Client: A tryptophan, the second of an adjacent pair, stands out in this site on an acyl dehydratase from Desulfobacterales.

The target sequence is: MGKKYFEDLYDGEHLNCQPVLMTKEAIIEFGKQFDPQPFHIDENAAKKSIFDGLVASSLHTLSACTLVVVEAQGNLAILSGVGMHEVNMFNPVRPGDTLSVEAWWTELKRESKGLPS

The starting minibinder, 85 residues long, is: MSFIERALDRYGPVVLELDDDDEPIGLVSVVDAKLRVTIRRPDGSVSTTVTLRIIPASRGMERALYASRDDDGRVVVTRVDLPDD

Co-folded model of the target and the binder:
């Protein structure tokens, strides 16, 4: 029990991420709050769009990925998020799609005052 | 070039761990969570990659500085409050 720290992580360590079911209701709710384009919140408007049906905001997909990583990281002490490196969200997520997330720690870097030149 | 300047050139903005005299003793490490995200649907699956970059705390760390460069390229440091439970 207790907090995890950088020293408790290792390169290639898998995080046990749960799948995310992207329901129609969740897609509409997220869209209404954070990305209210018609094709995210209104099925009739979405049907008339180039998407030919409701699609989730890419922000929703990224938020879901963050959620399952945070849930899987356990009690890791975090100072800050630094950024998101990306991100090829070329395929829209539709109602009923499931996001399977495989995640692992990588690029573990710790430098002392004697940094390599 | 100073330790802080080398770290900024290599990593961009960083967090520096301090000793009891507020002297930098190390760069707090950056960790990536690399994700392969697969959209599963009846007619097939597609995958993409997302990387989340974070700075976890080191065990026992109490004080740190956030270091960055301003618009003129000057090094700017600010104290960072560390989480405690």
């Amino acid at each position: 029990m207790g907090k995890k720290y950088f020293e408790d992580l290792y390169d290639g360590e898998h995080l046990n991420c749960q799948p995310v079911l992207m329901t129609k209701e969740a897609i509409i709710e997220f869209g209404k709050q954070f990305d209210p384009q018609p094709f995210h919140i209104d099925e009739n408007a979405a049907k008339k769009s180039i998407f030919d049906g409701l699609v989730a905001s890419s922000l929703h997909t990224l938020s879901a990925c963050t959620l399952v990583v945070v849930e899987a990281q356990g009690n890791l002490a975090i100072l800050s998020g630094v950024g998101m490196h990306e991100v090829n969200m070329f395929n829209p997520v539709r109602p009923g799609d499931t996001l399977s997330v495989e995640a692992w720690w990588t690029e573990l870097k710790r430098e002392s005052k004697g940094l390599p030149s | 070039m100073s330790f802080i300047e080398r770290a900024l050139d290599r990593y961009g903005p960083v967090v520096l761990e301090l000793d009891d005299d507020d002297e930098p003793i190390g760069l707090v490490s950056v960790v990536d969570a690399k994700l392969r995200v697969t959209i599963r649907r009846p007619d097939g699956s597609v995958s993409t990659t997302v990387t989340l970059r974070i700075i976890p705390a080191s065990r026992g760390m109490e004080r740190a500085l956030y270091a960055s460069r301003d618009d003129d390229g000057r090094v700017v440091v600010t104290r960072v409050d560390l989480p405690d439970d």

Consultant: That is target W105, which touches binder V31, A33 and I54. The binder's third and fourth strands pair with target strands nearby. Every structure and binding effect here is a computational judgement of a predicted interface, not a measurement.

Client: So if I introduce D32S/L35F/R36Y/A57I into the binder, does binding go down?

Consultant: No, predicted binding holds about steady, so the start remains the incumbent, our running best. On the third strand, F35 meets the same target residues as leucine, while Y36 shifts its packing from target E102 to W104. In the loops, S32 hydrogen-bonds to target E107 and I57 spreads across A77 to L79, without net benefit.

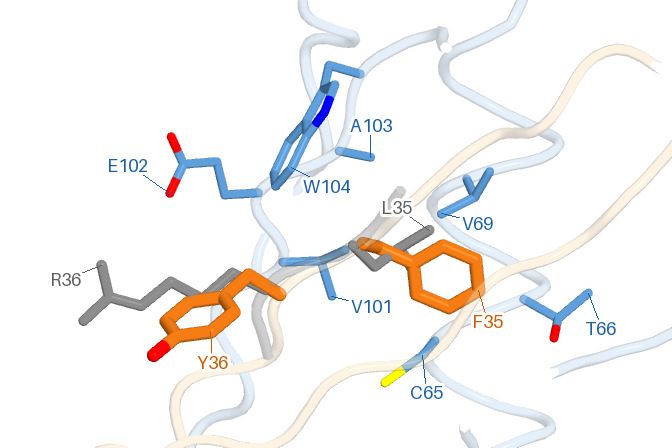
L35F/R36Y near target C65, V69 and W104, with old side chains gray, new ones orange and target residues blue. Each close-up shows one of several predicted models, with close polar atoms joined by dashes; the text counts only contacts that most of the models share.

Client: Is complex formation favoured or disfavoured by A33D?

Consultant: Favoured, the prediction says, and this becomes the incumbent. The loop alanine rests against target W105. With aspartate the pose shifts, and the residue contacts target L108, hydrogen-bonds to the K109 backbone and forms a salt bridge with R110. Pairing those opposite charges plausibly anchors the new arrangement.

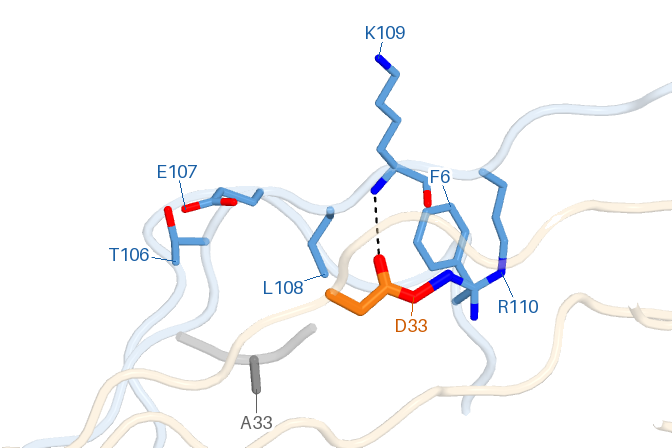
A33D near target L108, K109 and R110, with the old binder laid onto the new pose.

Client: Judge the S47I/R53Q/A57N/S58A variant: does binding drop?

Consultant: Yes, predicted binding drops sharply. Removing the serine hydroxyls costs loop residue 58 its hydrogen bond to target E7, and strand residue 47 its side-chain bond to the N91 backbone. N57 keeps alanine's contacts and Q53 gains a bond to target H85. The lost hydroxyls may matter, but neither is tested alone.

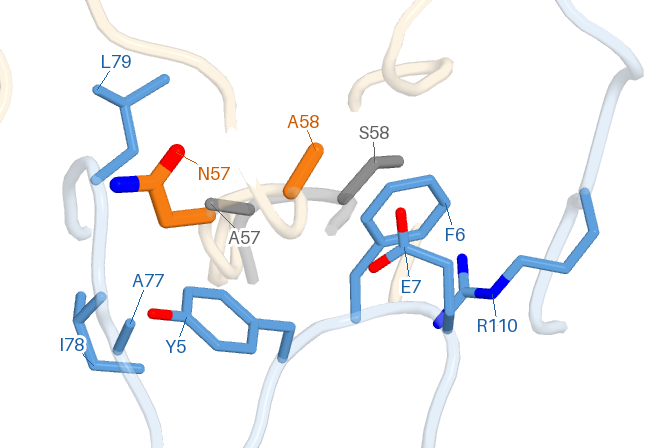
A57N/S58A beside target F6, E7 and A77.

Client: Evaluate the effect of S29P/S47T/R53N/Y66F on affinity.

Consultant: Predicted affinity increases, and all these edits carry forward. On the fourth strand, T47 keeps serine's bond to the target N91 backbone and, with its extra methyl, reaches V93. N53 adds hydrogen bonds to target V82 and H85. P29 gives up backbone pairing with target E111, which binder L27 takes over, while F66 only grazes the target. The credit belongs to the set.

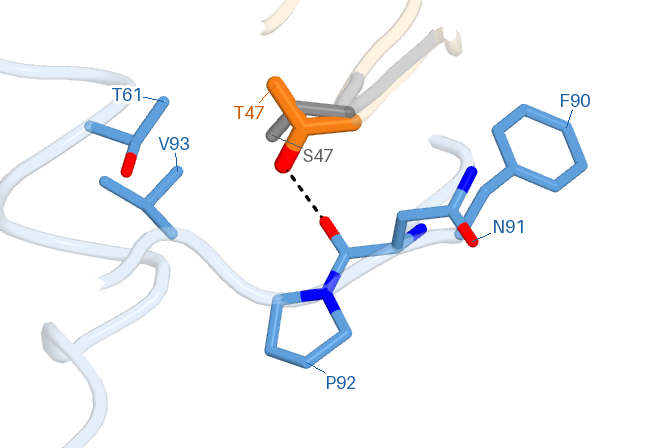
S47T beside target F90, N91 and V93.

Client: If I introduce D33A/K34L/T47A/L52F, does binding go down?

Consultant: Yes, it is predicted to drop. A33 loses the salt bridge to target R110, L34 loses the one to E107, and A47 no longer reaches V93. F52 simply meets target M84, as leucine does. Undoing the aspartate that helps on its own is a likely contributor.

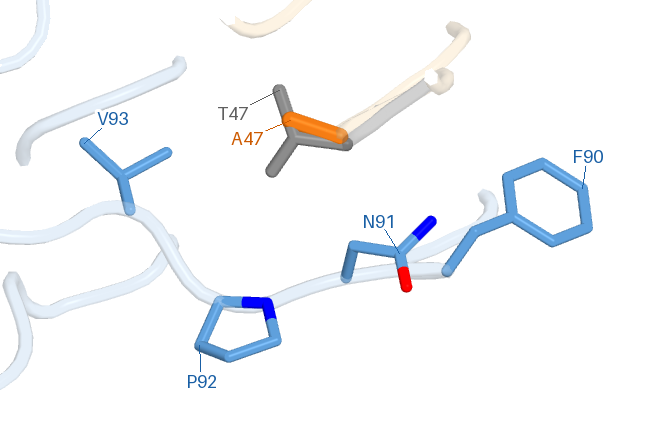
T47A near target F90, N91 and V93.

Client: Does K34M/R40G/L52Q/P56E favour or disfavour the complex?

Consultant: It strongly disfavours it in the prediction, which finds no reliable placement for the binder. In the incumbent, P56 ends the fourth strand among target F6, L9, L76 and W105, and L52 lies against M84. Putting charged or polar groups into those greasy surroundings is probably costly, and glycine may loosen the third strand.

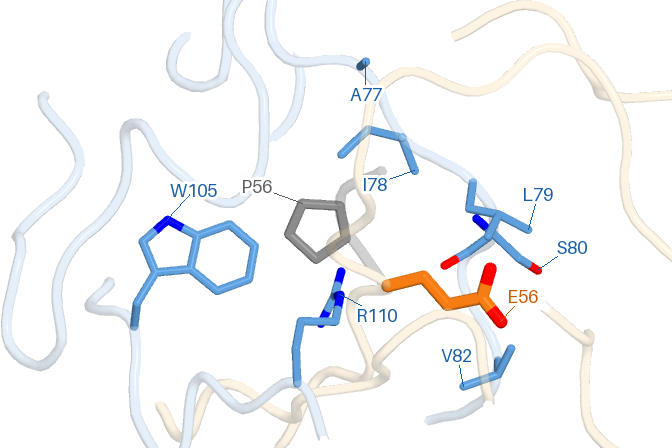
P56E near target I78, W105 and R110, with the variant laid onto the incumbent's pose.

Client: Judge K34P/T38R/R41L/L52R: does binding drop?

Consultant: Yes, modelled binding drops. Loop residue 41 trades its salt bridge with target D97 and its bond to the P92 backbone for packing against N91 and V93. R52 only brushes target M84, whose nonpolar side chain probably suits leucine better. A new salt bridge from R38 to target E102 does not rescue the variant.

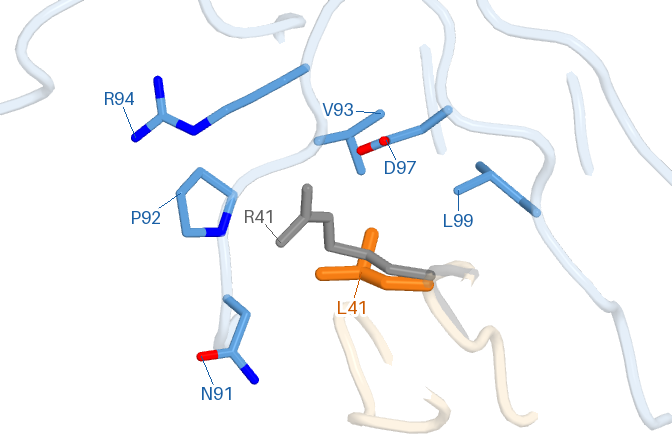
R41L among target N91, P92, V93 and D97.

Client: Evaluate what D33I/K34R/L52M/S58N does to affinity.

Consultant: Computed affinity decreases greatly. Binder positions 33 and 58 both let go of target R110, and the pose shifts. I33 settles against target V69 and W105, while R34 pairs with W104 instead of T106. That resembles the starting alignment, supporting the inference that D33 helps set how the strands line up.

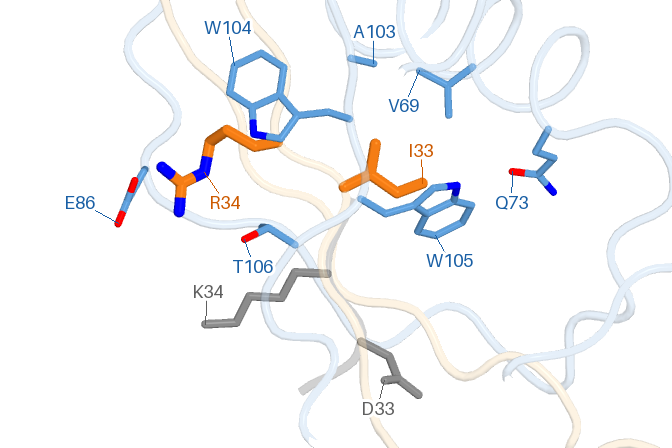
D33I/K34R near target V69, W104 and W105, with the old binder laid onto the new pose.

Client: So with K34L/R41P/T48V/I55V, does binding go down?

Consultant: Yes, it is predicted to fall steeply. P41 cannot keep arginine's salt bridge to target D97, and L34 gives up the bridge to E107. On the fourth strand, V48 moves from target M89 to T61, and the shorter V55 keeps its backbone pairing but loses V82. Any of these could contribute.

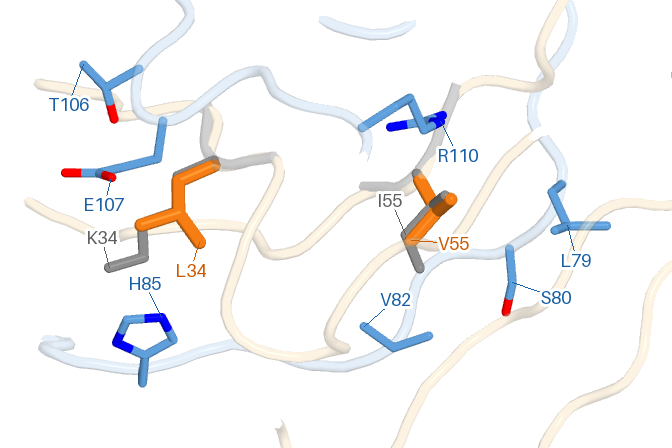
I55V/K34L with target L79, V82, T106 and E107.

Client: Is complex formation favoured or disfavoured by L27R/D32S/R36E/V37I?

Consultant: Disfavoured, as modelled. Reversing the charge at third-strand position 36 removes a salt bridge to target E86, and the bulkier I37 loses valine's contact with C65. R27 gains a bridge to target E111, and S32 removes a negative charge near E107, but these apparently fail to compensate.

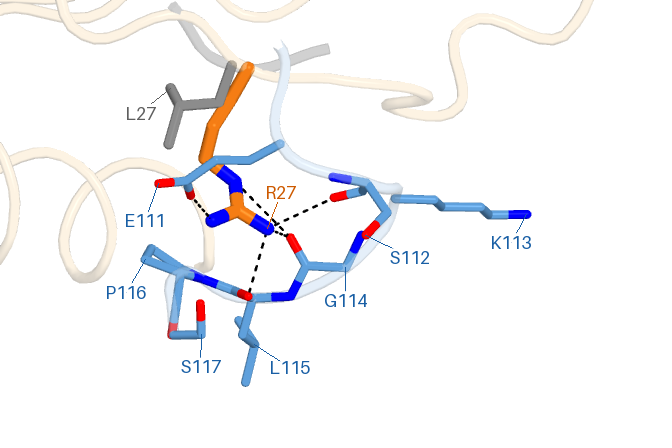
L27R beside target E111, L115 and P116.

Client: Judge the R36W/R40V/A57V/F66Y variant: does binding drop?

Consultant: Yes, expected binding drops. W36 stays against target W104 but loses the E86 salt bridge and T106 packing. V40 preserves its backbone pairing, V57 broadens its contacts to target Y5, I78 and L79, and Y66 makes no lasting contact. Losing R36 is again a plausible cause.

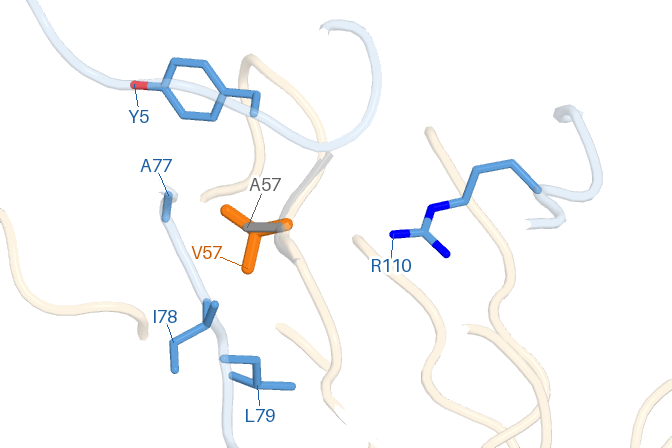
A57V among target Y5, A77, I78 and L79.

Client: Evaluate the effect of V37M/I39R/R40H/D85E on affinity.

Consultant: Predicted affinity decreases greatly, and no trustworthy bound arrangement emerges. The incumbent's third strand sets V37 against target C65, and I39 against T61, C65 and L99. A long, charged arginine probably fits that largely nonpolar patch badly, though the other edits may share the blame.

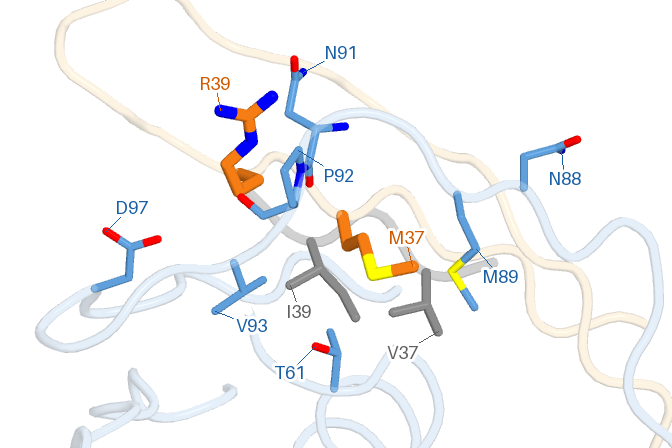
I39R/V37M near target T61, M89 and V93, with the variant laid onto the incumbent's pose.

Client: If I introduce D32K/L35M/R36L/T47M, does binding go down?

Consultant: Yes, it drops in the prediction, even though K32 turns a like-charge encounter with target E107 into a salt bridge. L36 loses the bridge to target E86, and M35 loses contact with W104. M47 still reaches target V93 but has no hydroxyl for the N91 backbone. Hydrophobic contact seems a poor substitute for these polar links.

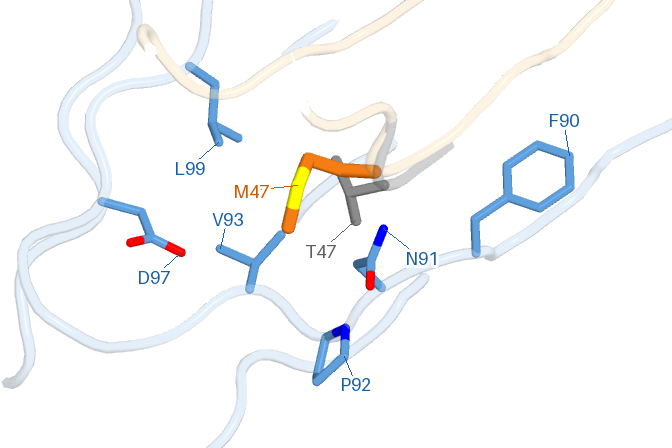
T47M beside target F90, N91 and V93.

Client: Is the complex favoured or disfavoured by E23R/P24I/G26S/K34L?

Consultant: Favoured, by the prediction, making this the incumbent. S26, on the second strand, gains contact with target R110. I24 keeps proline's contacts with target L115 and P116, and R23 has no consistent partner. L34 retains backbone pairing with target T106 while losing the E107 salt bridge, so that bridge looks dispensable here. Which edit drives the gain is unresolved.

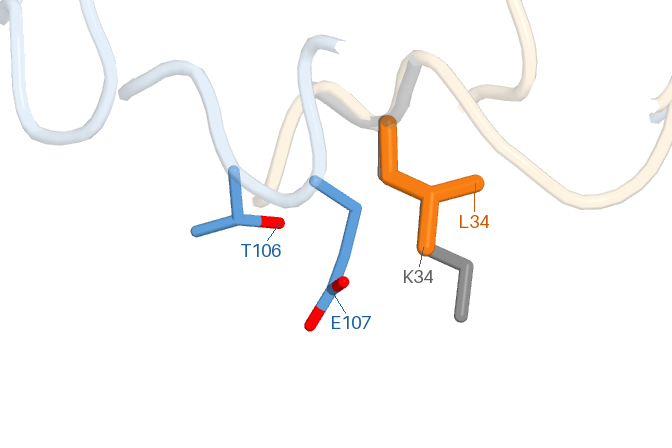
K34L beside target T106 and E107.

Client: Judge L27F/P42R/S45A/I54M: does binding drop?

Consultant: Yes, predicted binding drops a long way. F27 adds contact with target L115, and M54 adds Q73 while keeping I78 and W105. R42 pairs with the target T98 backbone, but neighbouring binder R41 loses its D97 salt bridge. Proline may hold that loop in shape, although the contacts hardly explain so large a fall.

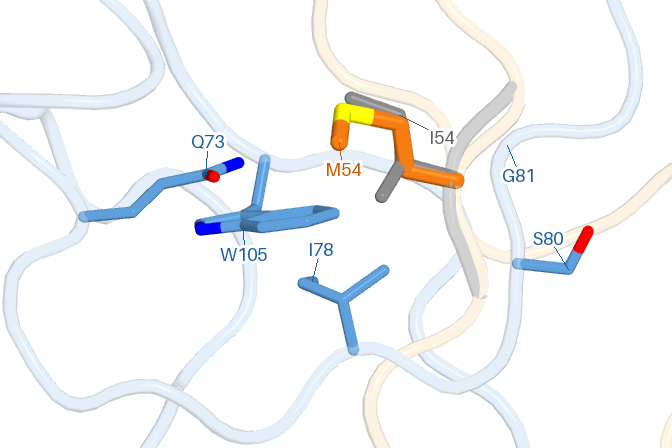
I54M among target Q73, I78 and W105.

Client: Evaluate the effect of T51L on affinity.

Consultant: Computed affinity decreases sharply, leaving the binder without a credible docking position. T51, in the middle of the fourth strand, pairs with the target H85 backbone and hydrogen-bonds to E86. Leucine lacks both the hydroxyl and the branching near the backbone that favours strands. This edit alone is responsible, though either property could be the reason.

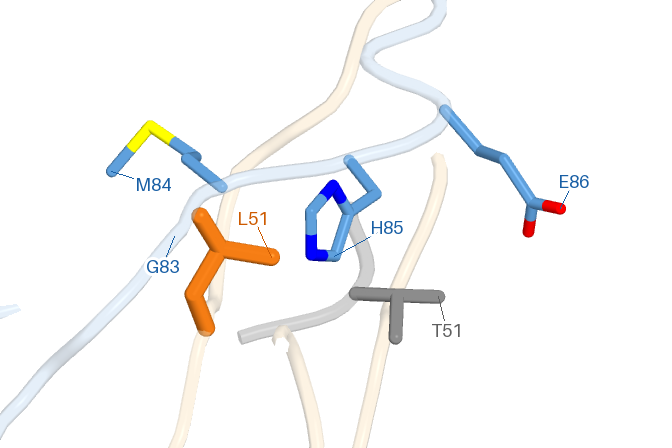
T51L near target H85 and E86, with the variant laid onto the incumbent's pose.

Client: So if I introduce D33A/L34K/R41A/N53D, does binding go down?

Consultant: Yes, modelled binding drops heavily. The alanines remove the salt bridges to target R110 and D97, at opposite ends of the binder's third strand. K34 does not recover its bridge to target E107, though D53 adds a hydrogen bond to H85. Losing the charged loop anchors is the likeliest explanation.

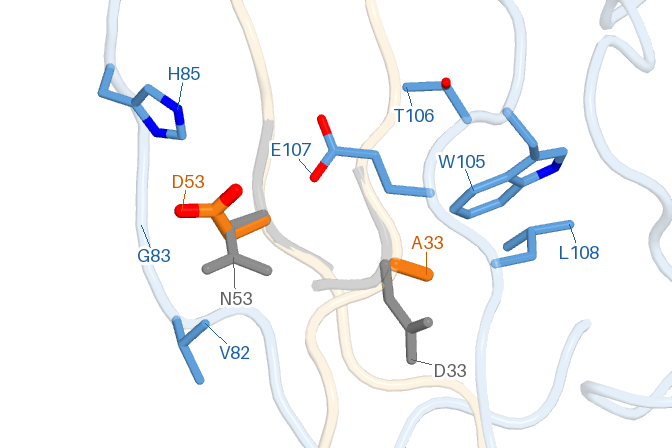
N53D/D33A with target V82, H85 and W105.

Client: Is complex formation favoured or disfavoured by I25T/D33E/P42L/T47R?

Consultant: Disfavoured, according to the prediction. E33 keeps the salt bridge to target R110 but loses the hydrogen bonds to the E107 and K109 backbones, suggesting that length matters as well as charge. R47 bonds to the target P92 backbone while binder R41 loses that link. L42 gives up packing against target D97, and T25 stays peripheral.

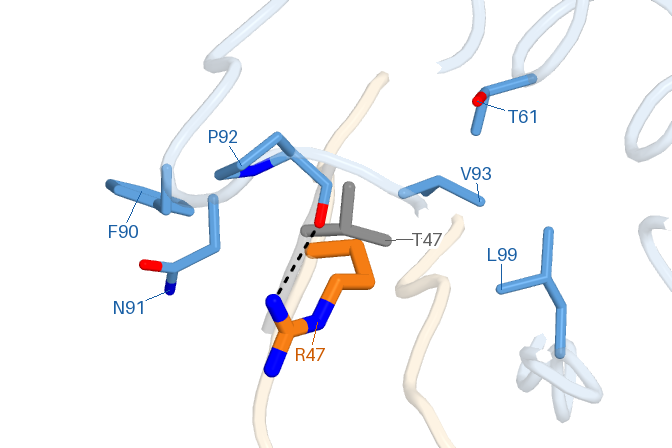
T47R beside target N91, P92 and V93.

Client: Which design comes out best overall?

Consultant: The one carrying E23R/P24I/G26S/S29P/A33D/K34L/S47T/R53N/Y66F. Its interface is confidently modelled, and its predicted binding is far better than the start's.

Its sequence is: MSFIERALDRYGPVVLELDDDDRIISLVPVVDDLLRVTIRRPDGSVTTTVTLNIIPASRGMERALFASRDDDGRVVVTRVDLPDD

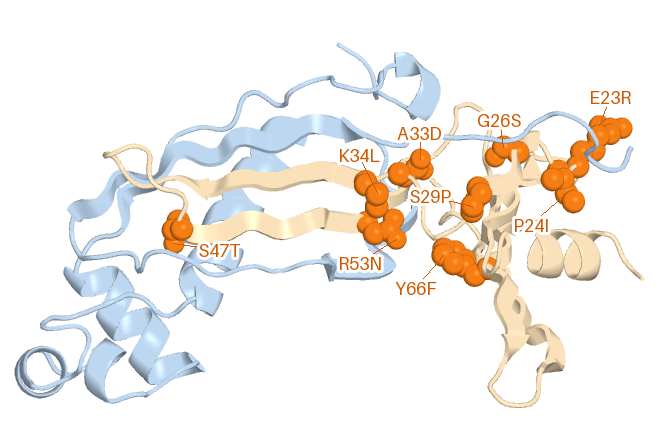
The final complex, with the target pale blue, the binder pale orange and side chains that differ from the start as orange spheres.

Client: What does this target want from a binder?

Consultant: The predictions favour strands that pair along target S100 to T106 and L79 to N91, backed by nonpolar side chains. Binder L35, I54 and P56 gather around target W105, I39 meets C65 and L99, and L52 covers M84.

Polar anchors complete the fit. The clearest, each supported by a lone edit, are a short acidic residue at binder 33 facing target R110 and a threonine at 51 facing E86. Grouped edits also suggest keeping binder R36 for target E86, R41 for D97, and the small hydroxyl-bearing T47 for N91 and V93.

The predictions argue against replacing those anchors with hydrophobic residues and, less directly, against charged or polar side chains at binder 39, 52 and 56. Extra contacts elsewhere do not appear to repay the loss of an anchor.